# A minibinder for an anti-sigma factor antagonist

The binder covers a patch of loops and helices on an anti-sigma factor antagonist from Labedaea rhizosphaerae, where greasy side chains lie among polar and charged ones. All structures and binding effects here, however believable, come from computation rather than measurement.

Target sequence: MPDELSRQLVTVAVPRGHGRRRVSEQVIDLSETLLTVQRESRDDALVLRFEGQVDILSAPKMRTELDAAITEADETLVADLTGLTFLGSVGIAELMRVQQQSDAGNIHFVVVAPQFIRRLLDLTGVSSTLDVRATEGDVRA

Starting binder, 91 residues: MVRERARASIKRYAESIGVDDSVIDFAVENVREKLDSYGSLEPVIEELARRLFEENNPDGFYDYEEYDYDYEFADDFVFDVLNFVLMLEDQ

Predicted complex (target, then binder):
């Protein structure tokens, strides 16, 4: 293997890093146009509002924003996904990682999602692990 | 536009695991069929895992640990395809 850095691939960003890597080195430049994230502070909650697509290109941006937010939240962190048109498996991995961190830090992590994402999470069984809501107004202790 | 961007996200993951457009089309059709029939997605995942495993092991040597990884990649891919199909239904 002549270049270990060029072989650091999607499998590291996706929690399955064994055996196969096909990620183009030029894909990093596209992540800035695929996903936008707005931060909004409210009383006892910190809200991240995501718009666009979360896939292998943009998941690192999602991760960076969530990592910063979980360290700054007081009681509640809200991931507002209602502006997403796609939430890939890599994005689910980031939400699950943040759930574990929030449990450790006594932060209530809430995911607000559009109908197709809520259906996706229900059908795949992921919703049993996350606190998933249809609207921000449903956020309760 | 939204459809095209979502399909591009699927294609990027497919390329990262060695899956081409014909396999994407197969997956979309079969996921849609299973949703319409209230069927399990497991057969779709298994067929894709089998294809990935055969591509990674052309001489037929079976390694259970490698098959588990191919199954996990197939599961993730089917998840992405389901995401796309559900998004289209909400349009």
């Amino acid at each position: 293997m002549p270049d270990e850095l060029s072989r650091q691939l999607v499998t590291v960003a996706v929690p399955r890093g064994h055996g196969r890597r096909r990620v183009s080195e030029q894909v990093i430049d596209l992540s800035e146009t695929l996903l936008t994230v707005q931060r909004e502070s409210r009383d006892d909650a910190l809200v991240l509002r995501f718009e666009g697509q979360v896939d292998i290109l943009s998941a690192p941006k999602m991760r960076t924003e969530l990592d910063a937010a979980i360290t700054e939240a007081d009681e509640t962190l809200v991931a507002d996904l209602t502006g997403l048109t796609f939430l890939g498996s890599v994005g689910i991995a980031e939400l699950m990682r943040v759930q574990q961190q929030s449990d450790a830090g006594n932060i209530h992590f809430v995911v607000v999602a559009p109908q197709f994402i809520r259906r996706l999470l229900d059908l795949t069984g992921v919703s049993s692990t996350l606190d998933v809501r249809a609207t921000e107004g449903d956020v309760r202790a | 536009m939204v459809r095209e961007r979502a399909r591009a996200s699927i294609k990027r993951y497919a390329e990262s695991i060695g899956v081409d457009d014909s396999v994407i089309d197969f997956a979309v059709e079969n996921v849609r069929e299973k949703l319409d029939s209230y069927g399990s997605l497991e057969p779709v995942i298994e067929e894709l895992a089998r294809r990935l495993f055969e591509e990674n092991n052309p001489d037929g040597f079976y390694d259970y640990e490698e098959y588990d990884y191919d199954y996990e990649f197939a599961d993730d891919f089917v998840f992405d395809v389901l995401n796309f199909v559900l998004m289209l239904e909400d349009q």

The binder's first helix lies against the target's loop residues Gln53, Asp55, Ile56, Leu57, Thr85 and Phe86. Its fourth helix runs from Phe86 past Ser89 to the target helix bearing Phe116, Arg119, Leu120 and Leu123. Each design makes one or more swaps in the template, the best binder so far, and is compared with it.

## Ile17Glu

The binder's Ile17, in the first helix, has no lasting contact with the target. Swapping it for glutamate produces looser predicted binding. Glu17 makes no steady contact either, but the binder shifts, and its Asp80 loses a hydrogen bond to the target's Ser89. Isoleucine may support the binder's own fold.

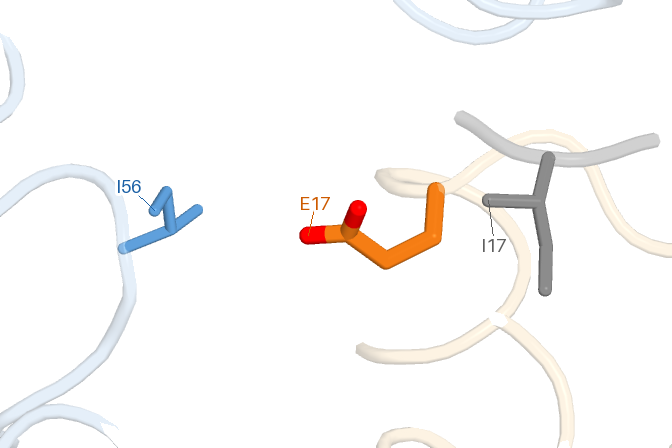
Ile17Glu near Ile56, with the old binder overlaid on the new pose; the old side chain is gray, the new orange and target residues blue. Here and below, any dashes link polar atoms that lie close in one sampled model; the discussion ignores those that don't recur across predictions.

## Tyr69Arg, Phe79Leu and Asp80Arg

In the fourth helix, Tyr69 is off the interface, Phe79 rests on the target's Gly88, Ser89, Ile92, Leu120 and Thr124, and Asp80 touches Phe86 and hydrogen-bonds to Ser89. For this variant, predicted affinity falls.

The binder docks differently. Arg69 stays unengaged, Leu79 meets the target's Phe86, Gly88 and Leu120, and Arg80 trades Ser89 for a hydrogen bond to Gln53 and a salt bridge with Asp55. Losing the Ser89 bonds may be costly, but no swap can be blamed alone.

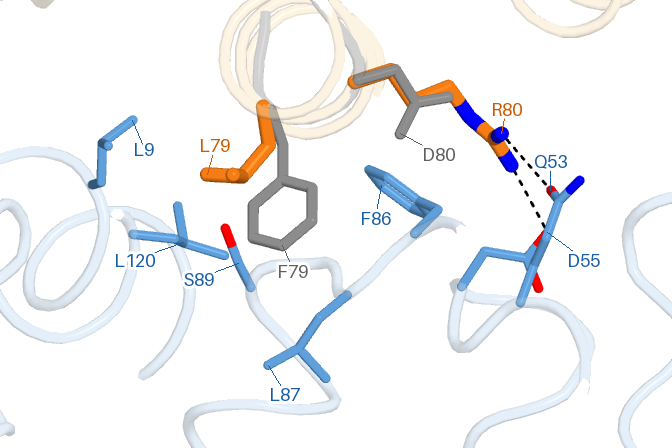
Phe79Leu and Asp80Arg near the target's Gln53, Asp55, Phe86, Ser89 and Leu120, with the old binder overlaid.

## Arg12Val

Arg12, in the first helix, forms a salt bridge with the target's Asp55 and lies against Ile56 and Leu57. Valine here greatly hurts modelled binding, and no reliable pose emerges. Short and uncharged, it presumably cannot replace arginine's reach or its pairing with the acid.

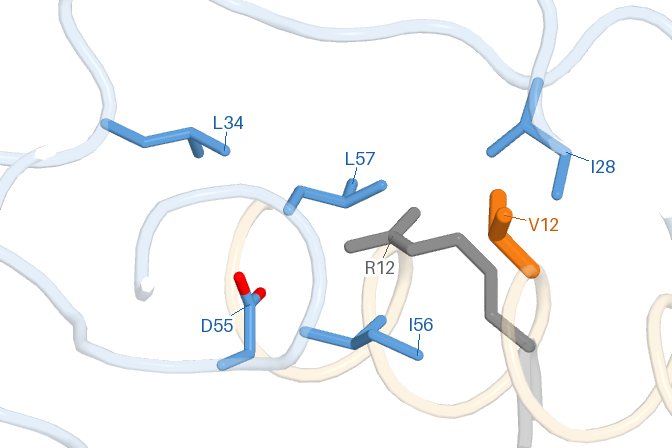
Arg12Val with the target's Leu34, Asp55, Ile56 and Leu57.

## Tyr13Trp

Next door, the binder's Tyr13 only grazes the target's Ile56. Tyr13Trp is predicted to be highly detrimental, leaving the docking uncertain. So light a contact does not explain this, though the larger ring may not fit.

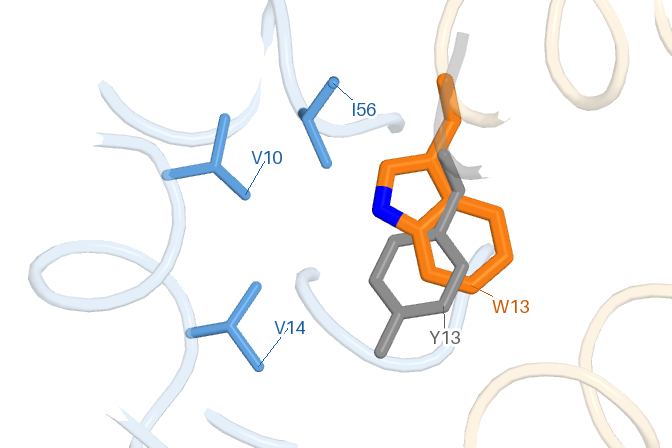
Tyr13Trp near the target's Val10, Val14 and Ile56, with the variant laid onto the earlier pose.

## Asp76Glu

Asp76, in the fourth helix, sits against the target's Ser89. With glutamate there, the binder is expected to bind much worse, and it cannot be placed with confidence. The charge is unchanged, so side-chain length seems to matter.

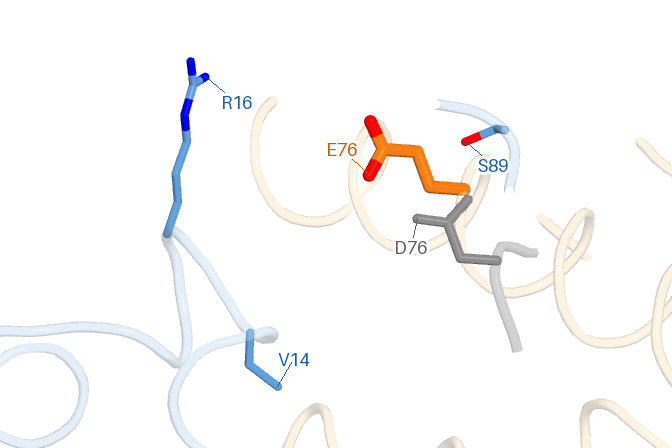
Asp76Glu with the target's Val14, Arg16 and Ser89.

## Glu72Asp

A turn earlier, the binder's Glu72 makes no steady target contact. Shortening it to aspartate gives about equivalent predicted binding. Asp72 just brushes the target's Thr11, apparently too lightly to matter.

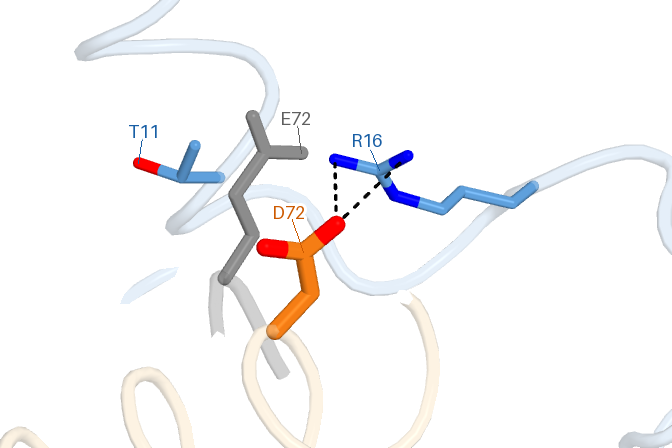
Glu72Asp near the target's Thr11 and Arg16.

## Asn83Ser

Asn83, in the fourth helix, presses on the target's Phe86, Leu87 and Leu120 and hydrogen-bonds to the Leu87 backbone. With Asn83Ser, predicted affinity rises sharply, and this design becomes the template.

Ser83 keeps the backbone bond and the contacts with Phe86 and Leu120, while no longer packing against Leu87. It probably does the same polar job with less bulk, letting the helix settle against a largely greasy surface.

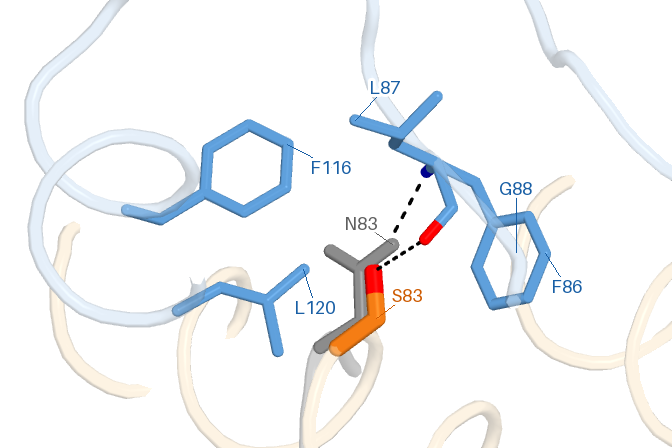
Asn83Ser among the target's Phe86, Leu87, Gly88, Phe116 and Leu120.

## Ala6Tyr, Ile10Met and Glu72Ile

Ala6 and Ile10, in the first helix, both rest on the target's Phe86, while Glu72 is off the interface. Together these swaps badly hurt computed binding.

None of the new residues holds a target contact. The binder slides, its Tyr13 takes up Phe86, and its Ser9 leaves Asp55 to bond with Gln53 and Thr85. Crowding by tyrosine at position 6 is a plausible cause, but untested alone.

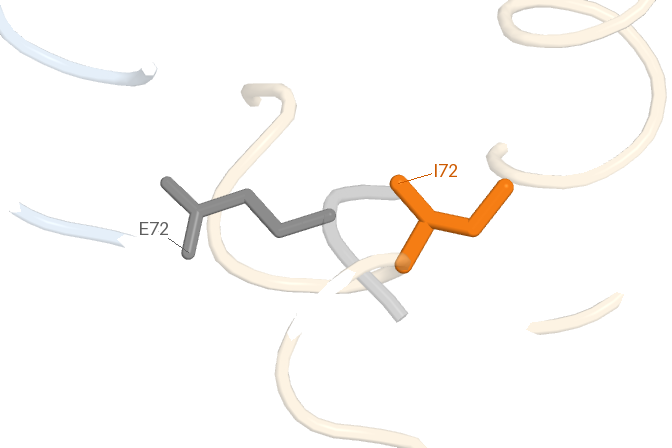
Glu72Ile with the old binder overlaid and no target residue close enough to draw.

## Ser16Tyr

Ser16, in the first helix, makes only glancing contact with the target's Ile56. Ser16Tyr is predicted to be roughly neutral. The ring does settle on Ile56, but the pose shifts and the binder's Arg12 loses that same partner, so gain and loss may cancel.

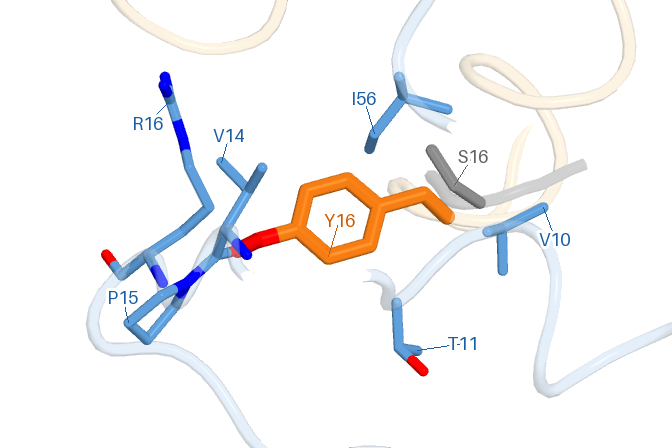
Ser16Tyr near the target's Val14, Pro15, Arg16 and Ile56.

## Arg12Leu

In the current template, Arg12 touches the target's Leu34, Ile56 and Leu57 and pairs with Asp55. With leucine instead, the binder is expected to bind worse. Leu12 keeps Ile56 and Leu57 in a shifted pose but loses Leu34 and the salt bridge, suggesting that greasy contact does only part of arginine's job.

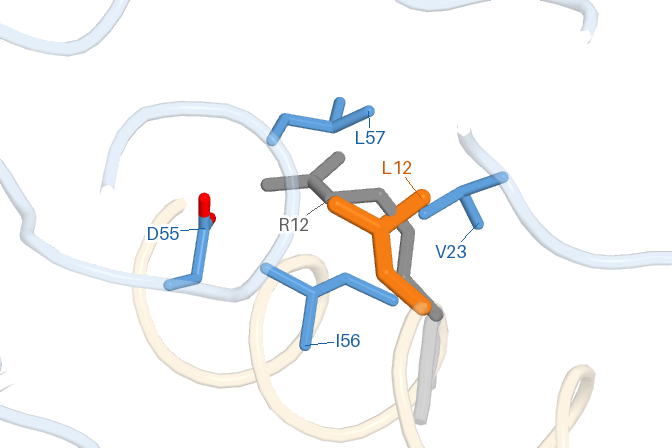
Arg12Leu beside the target's Asp55, Ile56 and Leu57, with the old binder overlaid.

## Leu35His, Leu86Asp and Asp90Ser

Leu35, in the binder's second helix, skims the target's Leu123. In the fourth, Leu86 lies against Phe116, Arg119, Leu120 and Leu123, while Asp90 touches Gln115, bonds to the Phe116 backbone and pairs with Arg119. The combination produces far looser predicted binding, with no trustworthy pose. Putting a charge on a greasy patch and removing a salt bridge could each contribute.

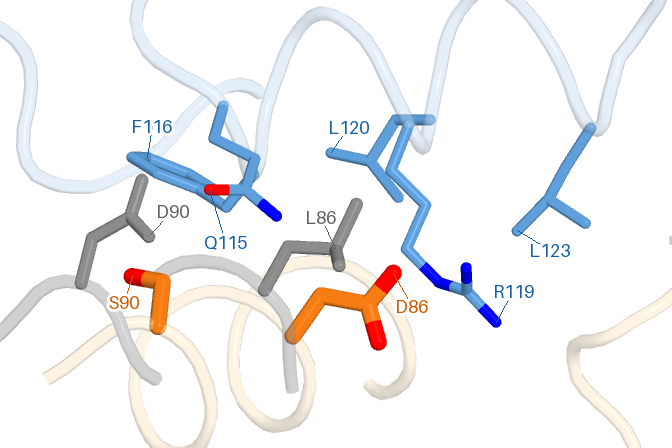
Leu86Asp and Asp90Ser with the target's Gln115, Phe116, Arg119, Leu120 and Leu123.

## Arg12Met

Here methionine replaces the arginine that spans the target's Leu34, Asp55, Ile56 and Leu57. Predicted affinity falls steeply. Met12 finds no steady partner, and the binder moves, losing first-helix contacts with Gln53, Thr85 and Phe86. Methionine is long and flexible but, like valine and leucine, uncharged, which points to the salt bridge as an anchor.

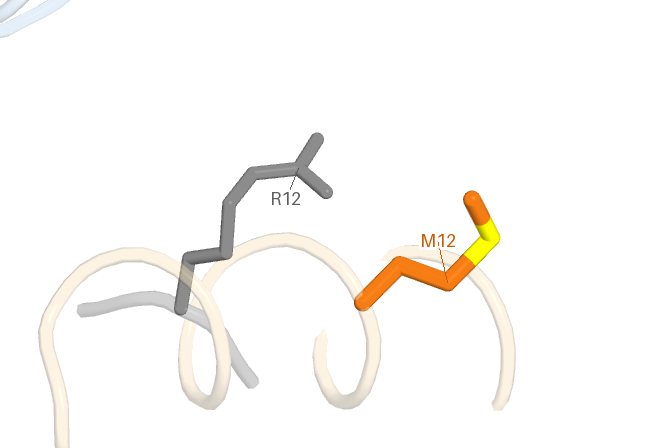
Arg12Met with the old binder overlaid and no target residue within drawing range.

## Met87Ile

Met87, in the fourth helix, leans on the target's Phe116. Isoleucine here severely hurts modelled binding. Ile87 keeps Phe116 and adds the target's Phe86, but the binder shifts, losing contacts from Arg5 to Gln53, Arg12 to Ile56 and Asp80 to Gly88. Branching near the backbone may push the helix out of place.

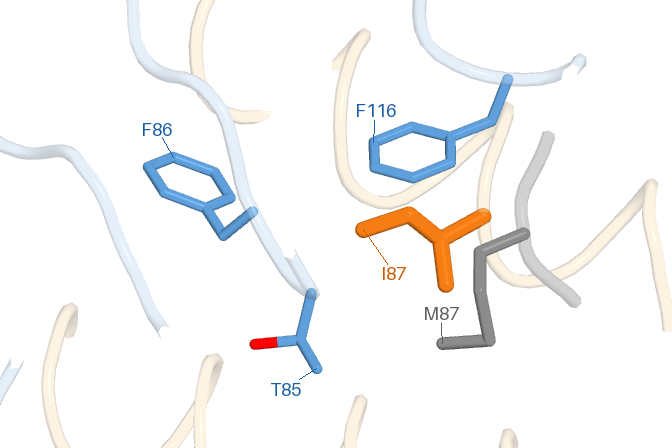
Met87Ile beside the target's Thr85, Phe86 and Phe116, with the old binder overlaid.

## Phe73Ala

Phe73, in the fourth helix, has no persistent target contact. Phe73Ala is predicted to be beneficial and is carried into the template. Ala73 stays off the target too, so contacts do not explain the gain. The pose shifts, perhaps because removing the ring changes the binder's internal packing.

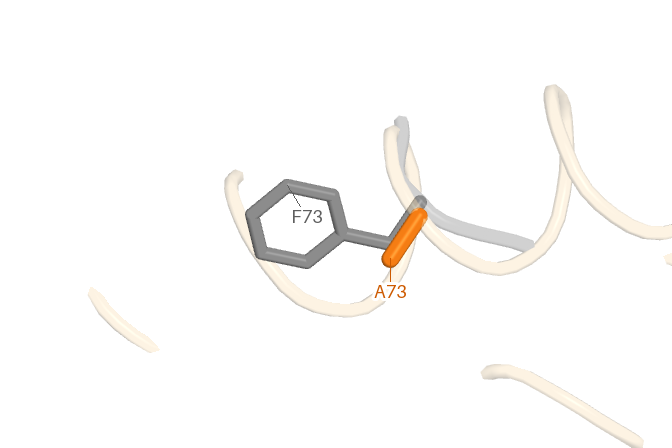
Phe73Ala with the old binder overlaid and no target residue near enough to show.

## Asp70Phe, Glu72Ala and Phe79Leu

The binder's Asp70 and Glu72 are off the interface, while Phe79 covers the target's Gly88, Ser89, Ile92, Leu120 and Thr124. With these swaps, the binder is expected to bind better, and all three join the template.

The pose shifts, Phe70 and Ala72 make no steady contact, and Leu79 touches only Ser89. The contacts offer no explanation, and the credit cannot be divided. Phe79Leu also appeared in the weaker design with Asp80Arg, so its own effect remains unknown.

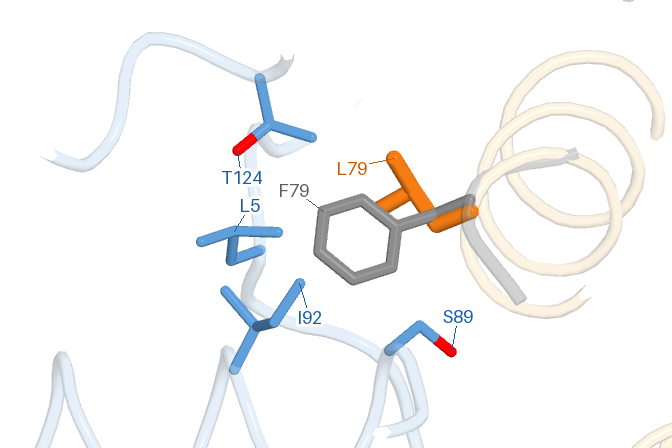
Phe79Leu near the target's Leu5, Ser89, Ile92 and Thr124, with the old binder overlaid.

## Ile10Met, Ala72Met and Asp75Trp

The binder's Ile10 rests on the target's Phe86, while Ala72 and Asp75 have no regular partner. These swaps produce essentially equivalent predicted binding.

Met10 keeps Phe86, and neither Met72 nor Trp75 engages the target. Contacts with Gln53, Leu120 and Leu123 lapse elsewhere without evident cost. Methionine thus seems tolerable at position 10, making it a less likely culprit in the design with Ala6Tyr.

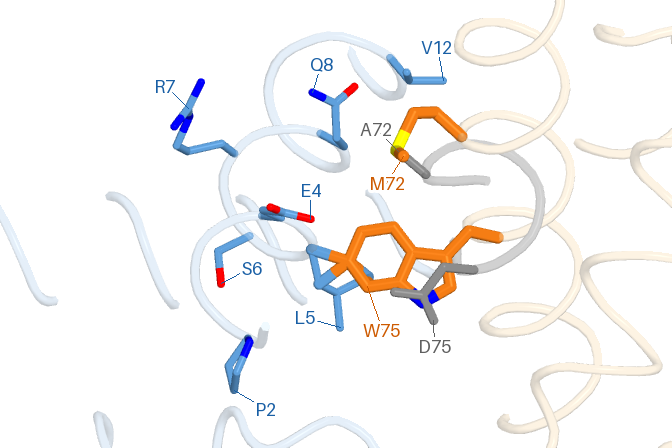
Asp75Trp and Ala72Met near the target's Pro2, Glu4, Leu5, Arg7 and Gln8.

## Ser9Gly

Ser9, in the first helix, hydrogen-bonds to the target's Asp55 and touches Phe86. For the glycine variant, predicted affinity drops. Gly9 hardly reaches Asp55. The missing hydroxyl is the likely reason, and glycine may also loosen the helix.

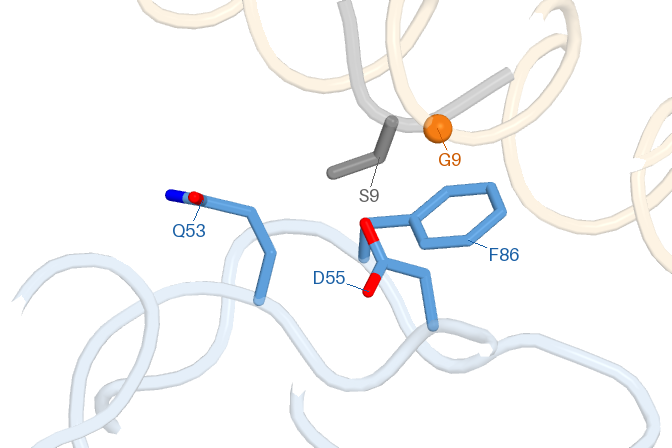
Ser9Gly with the target's Gln53, Asp55 and Phe86.

## Asp68Glu

Asp68, in the fourth helix, makes no lasting target contact. Lengthening it to glutamate neither helps nor hurts modelled binding appreciably. Glu68 also stays off the interface and keeps the same charge, so the target presumably notices little.

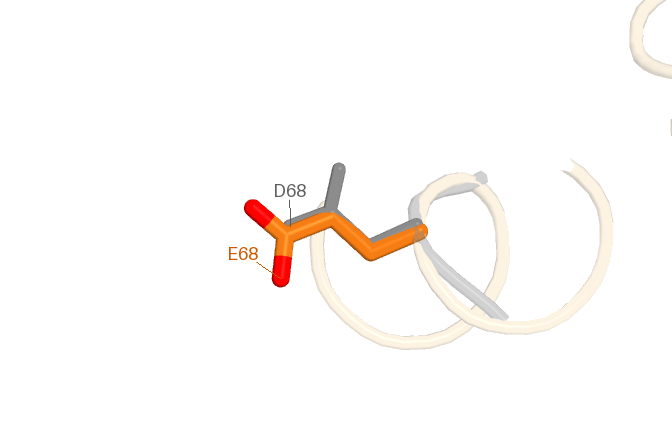
Asp68Glu with the old binder overlaid and no target residue close enough to appear.

## What the target wants

The best design carries Asp70Phe, Glu72Ala, Phe73Ala, Phe79Leu and Asn83Ser. It is predicted to bind far better than the start, with a confidently modelled interface.

Its sequence: MVRERARASIKRYAESIGVDDSVIDFAVENVREKLDSYGSLEPVIEELARRLFEENNPDGFYDYEEYDYFYAAADDFVLDVLSFVLMLEDQ

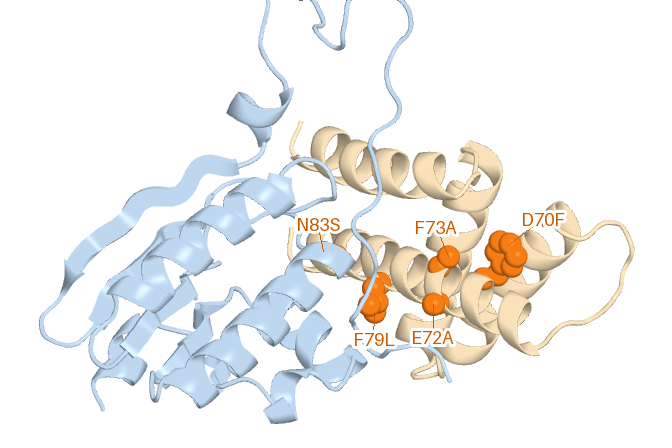
The final complex, with the target pale blue, the binder pale orange and side chains that differ from the start as orange spheres.

On the binder's first helix, the predictions favor polar partners for the target's Asp55: arginine at position 12 and serine at 9. The target's Phe86 is covered by alanine at 6 and a hydrophobic side chain at 10, while Tyr13 lies against Ile56.

On the fourth helix, the clearest preference is for a small hydrogen-bonding residue at 83, where serine reaches the target's Leu87 backbone. Asp76, Leu79 and Asp80 meet the target's Ser89. The binder's Leu82, Leu86 and Met87 cover the greasy face of Phe116, Leu120 and Leu123, and its Glu89 and Asp90 meet Arg119 and Gln115 at the edge, though of these five only Met87 is tested alone. Away from the interface, alanine is favored over phenylalanine at 73, and positions 68 and 72 appear tolerant.

The predictions argue against uncharged greasy residues at 12, glycine at 9, tryptophan at 13, glutamate at 17 or 76, and isoleucine at 87. They also give little reason to chase extra contacts, since a side chain that touches more of this target can displace the rest of the binder.